Tuning an antibody against a DUF6527 family protein

The target is a DUF6527 family protein from Pseudomonadota, or possibly one domain of it. Its binding site spans strands and loops, mixing charged side chains with hydrophobic patches.

Target sequence: MLPPRRITIVEADTPPLRLPWRNLVLAREGNEDWAVAFRCPCGCGTRLELMVLQEVKPNWSISIEQGGRPTLSPSIWLKSGCKSHFWLRNGKVIWI

Starting antibody Fv: VH: QVQLVQSGAEVKKPGSSVKVSCKASGGSFNDHRISWVRQAPGQGLEYLGWIIPALGTAKYNEKFKGRVTITADKSTSTAYMELSSLRSEDTAVYYCAREEREDYQFYTLAYWGQGTMVTVSS VL: DVVMTQSPLSLPVTLGQPASISCRSSQSLQYSKTYSLLYWFQQRPGQSPRRLIYKASNRYSGVPDRFSGSGSGTDFTLKISRVEAEDVGVYYCMQSYERPLTFGQGTKLEIK

Backbone model:
Amino acid sequence: MLPPRRITIVEADTPPLRLPWRNLVLAREGNEDWAVAFRCPCGCGTRLELMVLQEVKPNWSISIEQGGRPTLSPSIWLKSGCKSHFWLRNGKVIWI
Amino acid sequence: QVQLVQSGAEVKKPGSSVKVSCKASGGSFNDHRISWVRQAPGQGLEYLGWIIPALGTAKYNEKFKGRVTITADKSTSTAYMELSSLRSEDTAVYYCAREEREDYQFYTLAYWGQGTMVTVSS
Amino acid sequence: DVVMTQSPLSLPVTLGQPASISCRSSQSLQYSKTYSLLYWFQQRPGQSPRRLIYKASNRYSGVPDRFSGSGSGTDFTLKISRVEAEDVGVYYCMQSYERPLTFGQGTKLEIK
């Protein structure tokens, strides 16, 4: 049984290309959250980079729950590759 | 559908500055990255930087840090690139491009302006 | 910065014959088990560049199937199975693995 995913914050406008195997990385530059990156939870290895900067479209909102557990809204839906479709809530992947 | 129209050719002296404009139509402007790329005669393409007009924040290739300024005017859907302290090696065609994200994973230079020739000669 | 190196820089080809362009990166562009962050652009004479291939091997919409990309890691190839007159121009590889985005020097394809 794998633990809930956690998020770490880096001082940058872009998340690193090399990512932890399960956890998320949030790029924060000053007081602005730019993007969050993580590996697709299906196991395909695809790096997902979601803009959390509200001025850019498309974008996501992120909240960091107790224990560093991220929630993203809306869902994530890949239209190519593995075509994964899921929610990330409280560090847990909820498949659609 | 998205069209990017750039300002006309310019001839400049060394040490001066040039400001190239890029007007977008037929699609979204403010919420996409607008990038600048140049091509010196007989040379390859070189990336300068980008701006997100809605945010107003520009980012630059470190090679050009301190010499390039990228701005945008949201009301006219126009991006600008200004290069200062011009040298003869800055002679190039300067392009603007609107980036697109492919499946939220990577950026690509999807739509390109027609290019602006900047000639730096004494 | 990631250095992108193309060969050949000049490629004269007989009409109807295949063409092959090589692109090498100074570091791996491997993004996943299946994908490298390597792109090809075509620039016809007097025109701005246009997208050709993404993720090393995938054609953009409207790109003829005589164009194909291959390779992974650091070594990539663009092939044209049968060169047509409209294929004349300069071909660039580009990496988007890390910033800044960098391009190869370009390969000028000409009809003999």

Antibody residues carry H: for the heavy chain or L: for the light chain, numbered sequentially along each, while target residues have no prefix. All structures and outcomes here are computed, with no measured affinities behind them. Each trial mutates the reference, which is the best design so far.

What does H:T57->R do in CDR-H2? Prediction: the model makes binding more likely. Threonine rests against W34, and arginine keeps that contact while adding a salt bridge to E32. A long, positive side chain seems to suit this acidic spot. The variant becomes the reference.

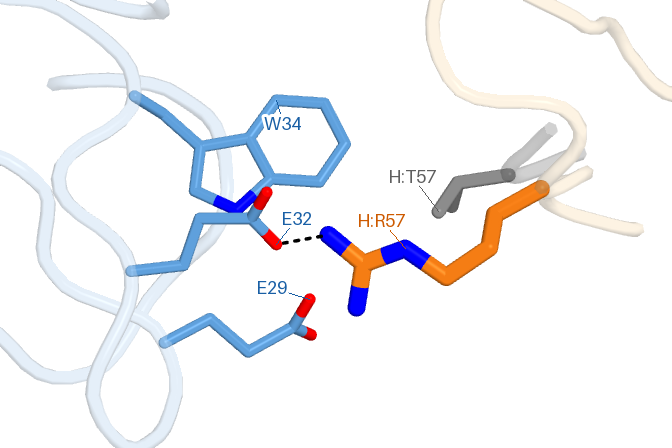
H:T57->R beside E29, E32 and W34, with the old side chain gray, the new one orange and target residues blue. Only one of the repeated predictions is pictured each time, with dashes for its possible hydrogen bonds; a bond that most other predictions lack is treated as absent in the text.

How about H:R33->Y in CDR-H1 with L:L37->V in CDR-L1? Prediction: far less likely to bind. In the reference, H:R33 grazes T14 and E49, and L:L37 leans on L17. The variant cannot be placed reliably on the target, so no new contacts explain the drop, and either mutation could be responsible.

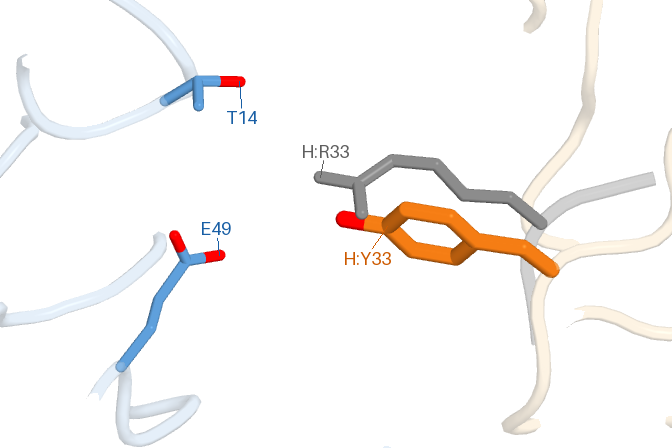
H:R33->Y with target residues T14 and E49.

What happens with H:R101->V and H:F106->Y in CDR-H3? Prediction: the odds of binding stay about the same. Position 101 trades faint contact with M51, V56 and K57 for packing against P58, while the ring at 106 shifts from E49 to M51. These exchanges may be minor or may cancel out. The reference stands.

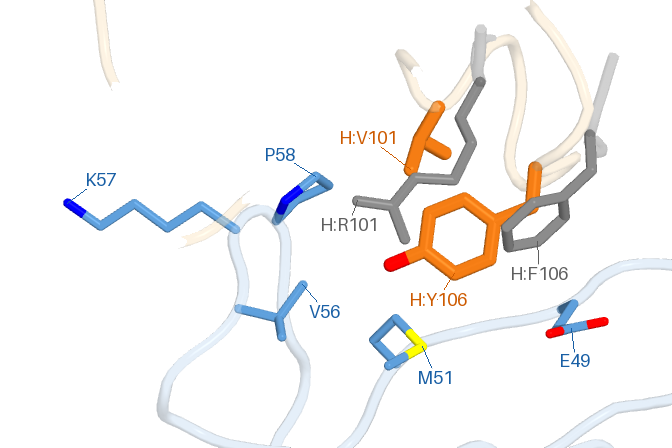
H:R101->V and H:F106->Y among E49, M51, V56, K57 and P58.

What if CDR-L3 takes L:Y97->L and L:R99->F? Prediction: binding becomes far less likely, and the model finds no dependable arrangement. L:Y97 normally lies against L17, while L:R99 forms a salt bridge with D13 and a hydrogen bond with T14. Phenylalanine can supply neither polar interaction, a plausible cause, though losing the tyrosine may also matter.

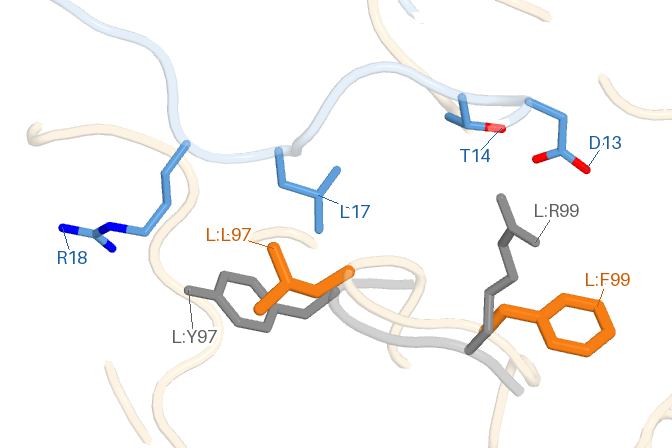
L:Y97->L and L:R99->F laid onto the reference pose, near D13, T14, L17 and R18.

Do H:D31->N and L:Y31->F change the picture? Prediction: about as likely to bind as before. Asparagine keeps aspartate's contacts with V56 and K57, including the hydrogen bond to the K57 backbone. Phenylalanine gives up tyrosine's hydrogen bonds to L17 and R47 but still touches both, adds L19, and bonds to R39 through its own backbone. Neither mutation is kept.

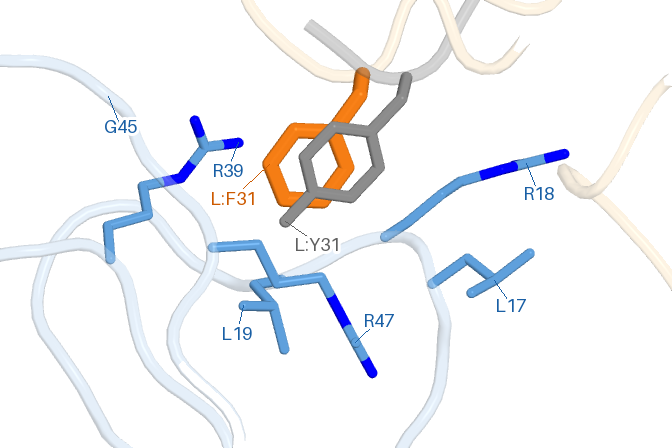
L:Y31->F among L17, L19, R39 and R47.

What comes of H:L55->V together with H:F106->V? Prediction: more likely to bind. Position 55 keeps W34 and L53 but lets go of E55, and position 106 stays against E49. Meanwhile H:R101 gains a salt bridge to E49 and contact with M51, perhaps because a smaller neighbor at 106 gives it room. Neither valine is tested alone, and both join the reference.

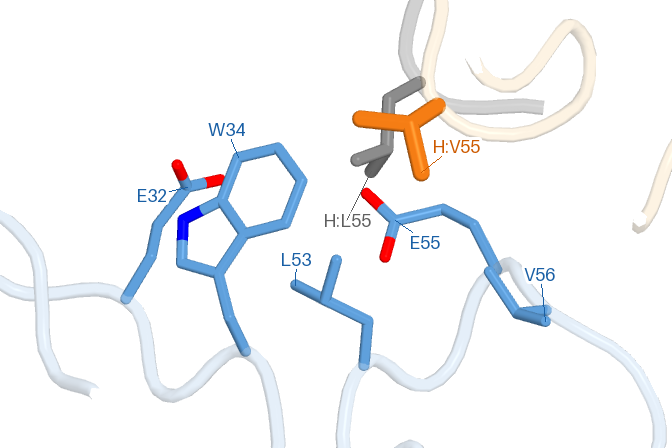
H:L55->V near W34, L53 and E55.

How does H:I52->L fare alongside L:L37->Y? Prediction: by the model, binding is far more likely. Isoleucine only brushes M51 and V56, whereas leucine, which branches farther from the backbone, settles against W34. The tyrosine keeps leucine's contact with L17. Nearby, H:A54 gains V56 and H:V55 gains E55, suggesting a closer fit for CDR-H2, although the credit belongs to the pair. Both enter the reference.

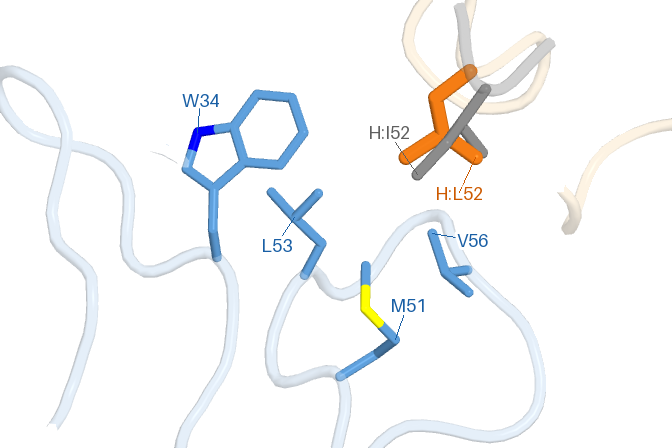
H:I52->L with W34, M51, L53 and V56.

What about H:A54->D and H:K59->Y in CDR-H2? Prediction: the likelihood of binding falls sharply. Lysine's salt bridges to D13 and E29 vanish, and tyrosine finds no lasting partner. Aspartate touches E55 and V56 as alanine does, but puts a negative charge beside a glutamate. Both mutations plausibly weaken the charge match.

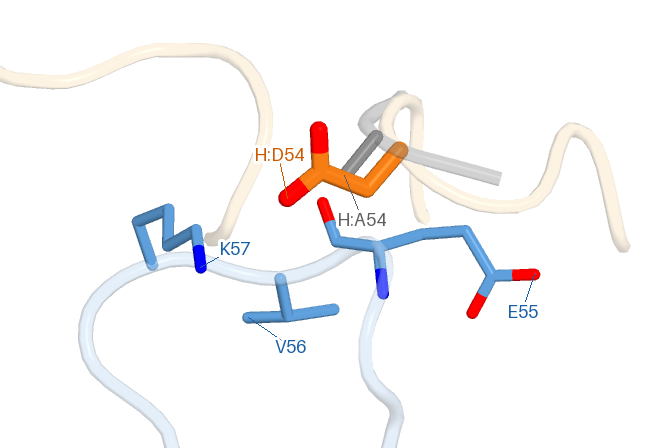
H:A54->D beside E55, V56 and K57.

What does H:R101->W do on its own? Prediction: less likely to bind. Tryptophan reaches P58 and W60 and hydrogen bonds to the E49 backbone, but sacrifices arginine's E49 salt bridge and M51 contact. In a reference where that bridge has formed, aromatic packing apparently does not repay its loss.

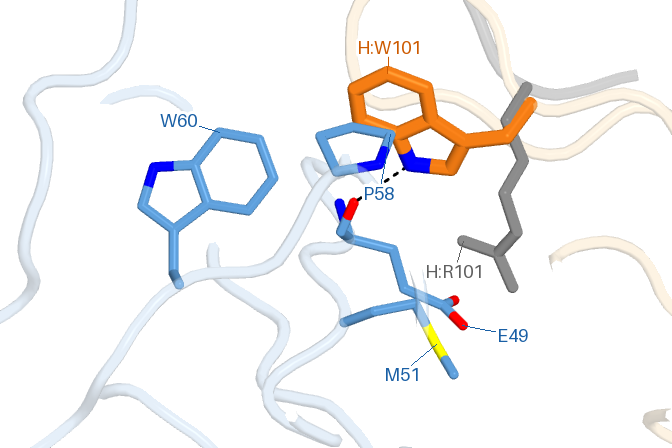
H:R101->W among E49, M51, P58 and W60.

Where do H:D103->Q and L:S32->D lead? Prediction: the chance of binding is essentially unchanged. Glutamine retains aspartate's packing with L78 and K79 and its bonds to the K79 and S80 backbone, losing the bond to the S80 side chain. In CDR-L1, aspartate turns serine's glancing contact with R39 into a salt bridge. Gain may offset loss, and the reference stays.

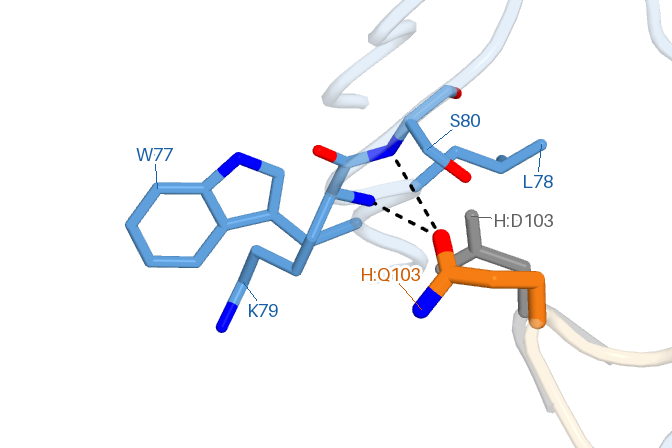
H:D103->Q beside W77, L78, K79 and S80.

What follows from H:L52->V with L:Y31->T? Prediction: the model rates binding as less likely. Valine loses W34 and only skims V56, while H:V55 slips off L53 and E55. Threonine keeps tyrosine's contacts with L17 and R18 but loses R47. Shorter reach at either position could account for the result.

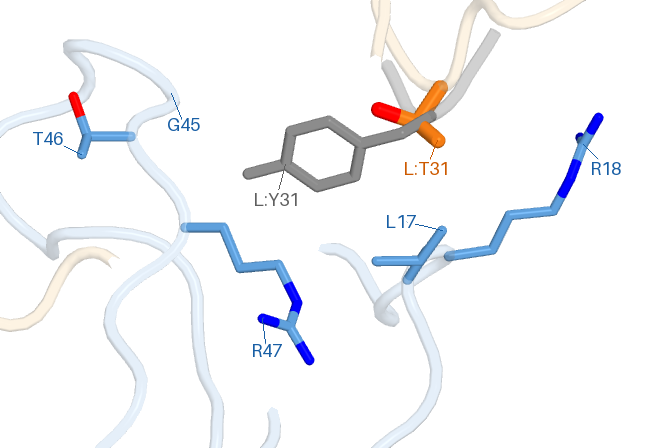
L:Y31->T near L17, R18 and R47.

How does CDR-H3 respond to H:Y104->I? Prediction: far less likely to bind. Tyrosine nestles among L48, L50, W60, I76, W77 and L78 and hydrogen bonds to the W77 backbone. Isoleucine preserves the main-chain bond to E49 and some packing, but loses W77 and L78, and the H:R101 salt bridge also goes. Hydrophobicity alone seems insufficient for this pocket.

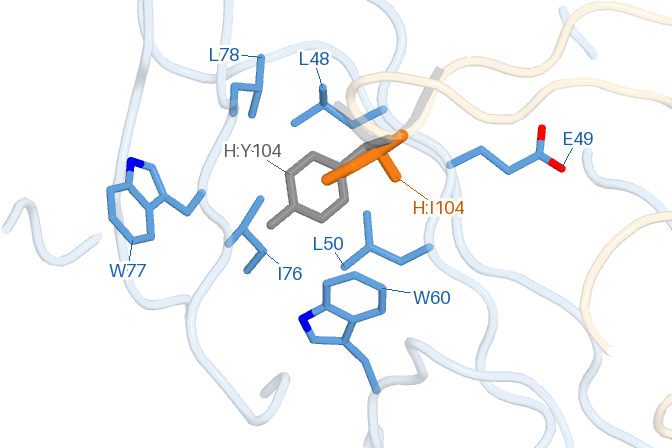
H:Y104->I among L48, L50, W60, I76, W77 and L78.

What is the effect of H:D31->E and L:Y31->E? Prediction: a large drop in the likelihood of binding. The heavy-chain glutamate still touches V56 and K57 but loses the bond to the K57 backbone. The light-chain glutamate gains a salt bridge to R39 and a bond to the L19 backbone while abandoning L17 and R47. The new polar contacts apparently cannot cover the combined losses.

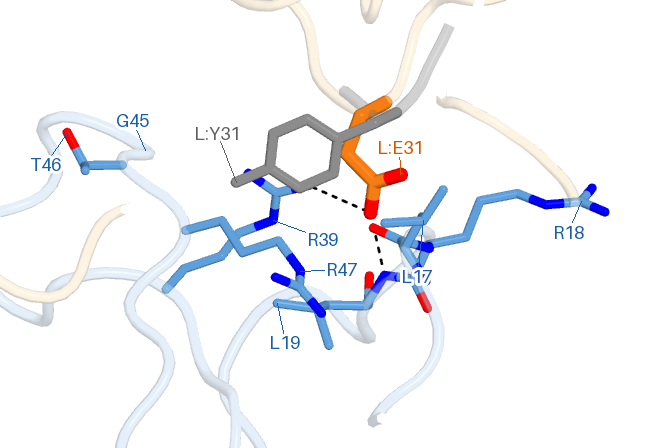
L:Y31->E with L17, R18, L19, R39 and R47.

And H:K59->H paired with L:Y35->L? Prediction: binding is less likely. Histidine, shorter and mostly neutral, loses lysine's bridges to D13 and E29, and L:R99 also releases D13 and T14. Light-chain position 35 hardly meets G45 and T46 with either side chain, so the lysine's loss is the likelier cause, though it is not isolated.

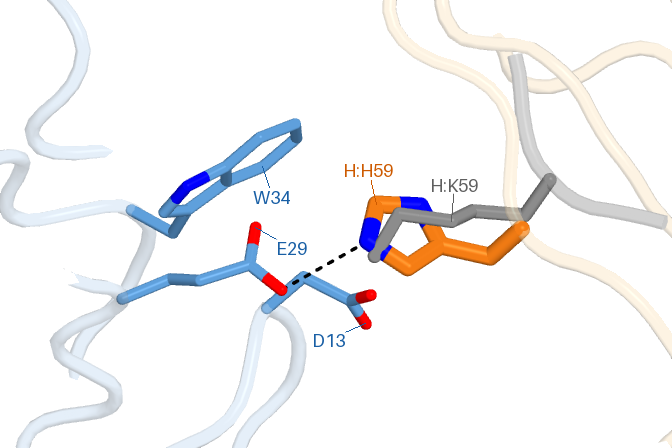
H:K59->H near D13, E29 and W34.

What if H:D31->N comes with L:Y97->F? Prediction: neither clearly more nor less likely to bind. Asparagine again reproduces aspartate's contacts. Phenylalanine stays against L17 and R18 without tyrosine's hydrogen bond to R18, suggesting that the hydroxyl is dispensable. The reference is unchanged.

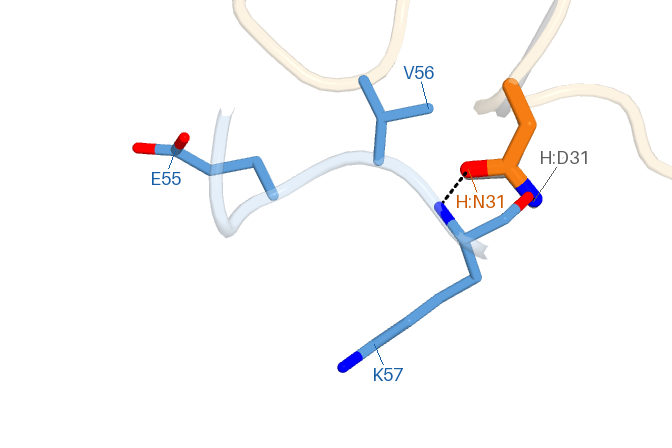
H:D31->N beside E55, V56 and K57.

How does H:W50->H play out in CDR-H2? Prediction: the odds of binding go down. Tryptophan spans D13 and W34, while the smaller histidine scarcely reaches D13. Both H:K59 and L:R99 lose their bridges to D13, so the large ring may also help organize its charged neighbors.

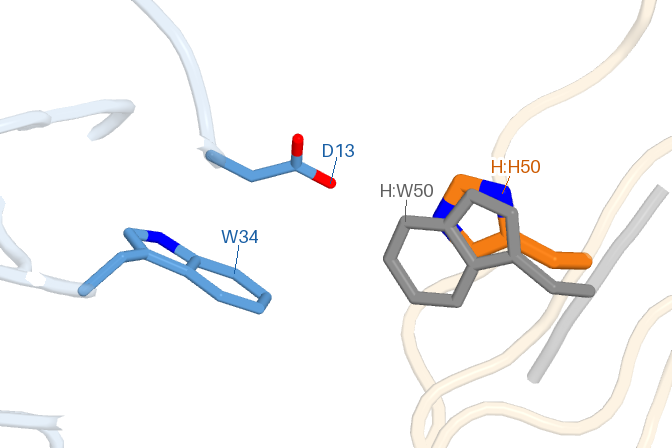
H:W50->H with D13 and W34.

What do H:Y104->P and L:Y37->D do together? Prediction: the model finds binding far less likely. Proline keeps part of the pocket but loses W60 and W77, and aspartate gives up tyrosine's contact with hydrophobic L17. H:W50 also comes away from D13 and W34. The damage fits the earlier isoleucine result at 104, but both mutations may contribute.

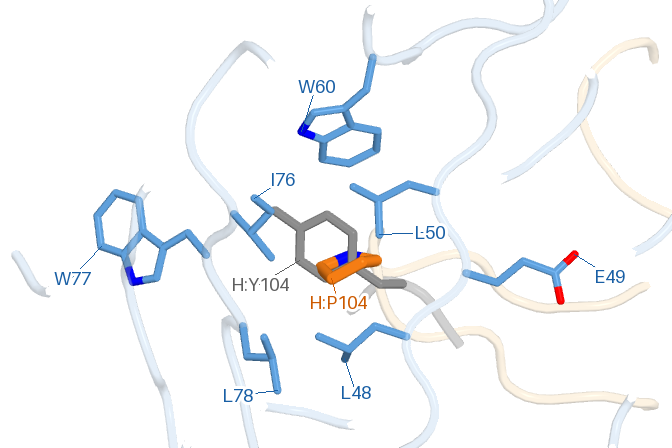
H:Y104->P among L48, L50, W60, I76, W77 and L78.

The best design overall carries H:I52->L, H:L55->V, H:T57->R, H:F106->V and L:L37->Y. It has a confidently modelled interface and is predicted to be far more likely to bind than the start.

Its sequence: VH: QVQLVQSGAEVKKPGSSVKVSCKASGGSFNDHRISWVRQAPGQGLEYLGWILPAVGRAKYNEKFKGRVTITADKSTSTAYMELSSLRSEDTAVYYCAREEREDYQVYTLAYWGQGTMVTVSS VL: DVVMTQSPLSLPVTLGQPASISCRSSQSLQYSKTYSYLYWFQQRPGQSPRRLIYKASNRYSGVPDRFSGSGSGTDFTLKISRVEAEDVGVYYCMQSYERPLTFGQGTKLEIK

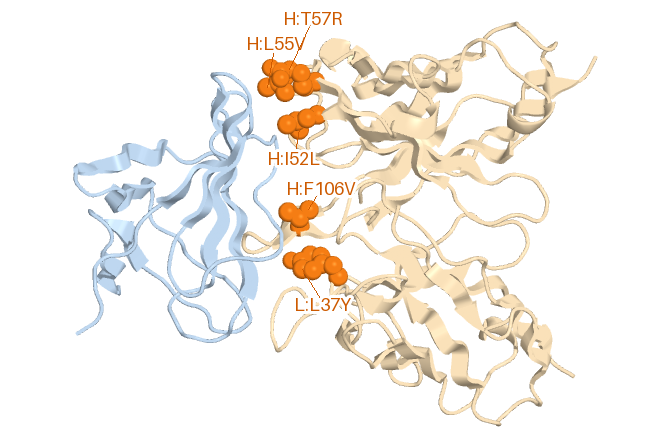
The whole final complex, with the target pale blue, the binder pale orange and side chains that differ from the start as orange spheres.

Against this target, the predictions favor large aromatics at two anchors: H:Y104 in the pocket around W60 and W77, and H:W50 across D13 and W34. They also favor long, positive side chains facing the target's acids, with H:R57 at E29 and E32 and H:R101 at E49. Paired mutations suggest the same for H:K59 and L:R99 around D13.

Also on paired evidence, the model prefers H:L52 and H:V55 against W34, a compact H:V106 at E49, and rings at L:Y31, L:Y37 and L:Y97 around L17. It tolerates phenylalanine for L:Y31 or L:Y97, and asparagine for H:D31. It argues against shrinking the anchors or removing established salt bridges and, less certainly, against replacing H:R33 or placing acidic side chains beside E55 or L17.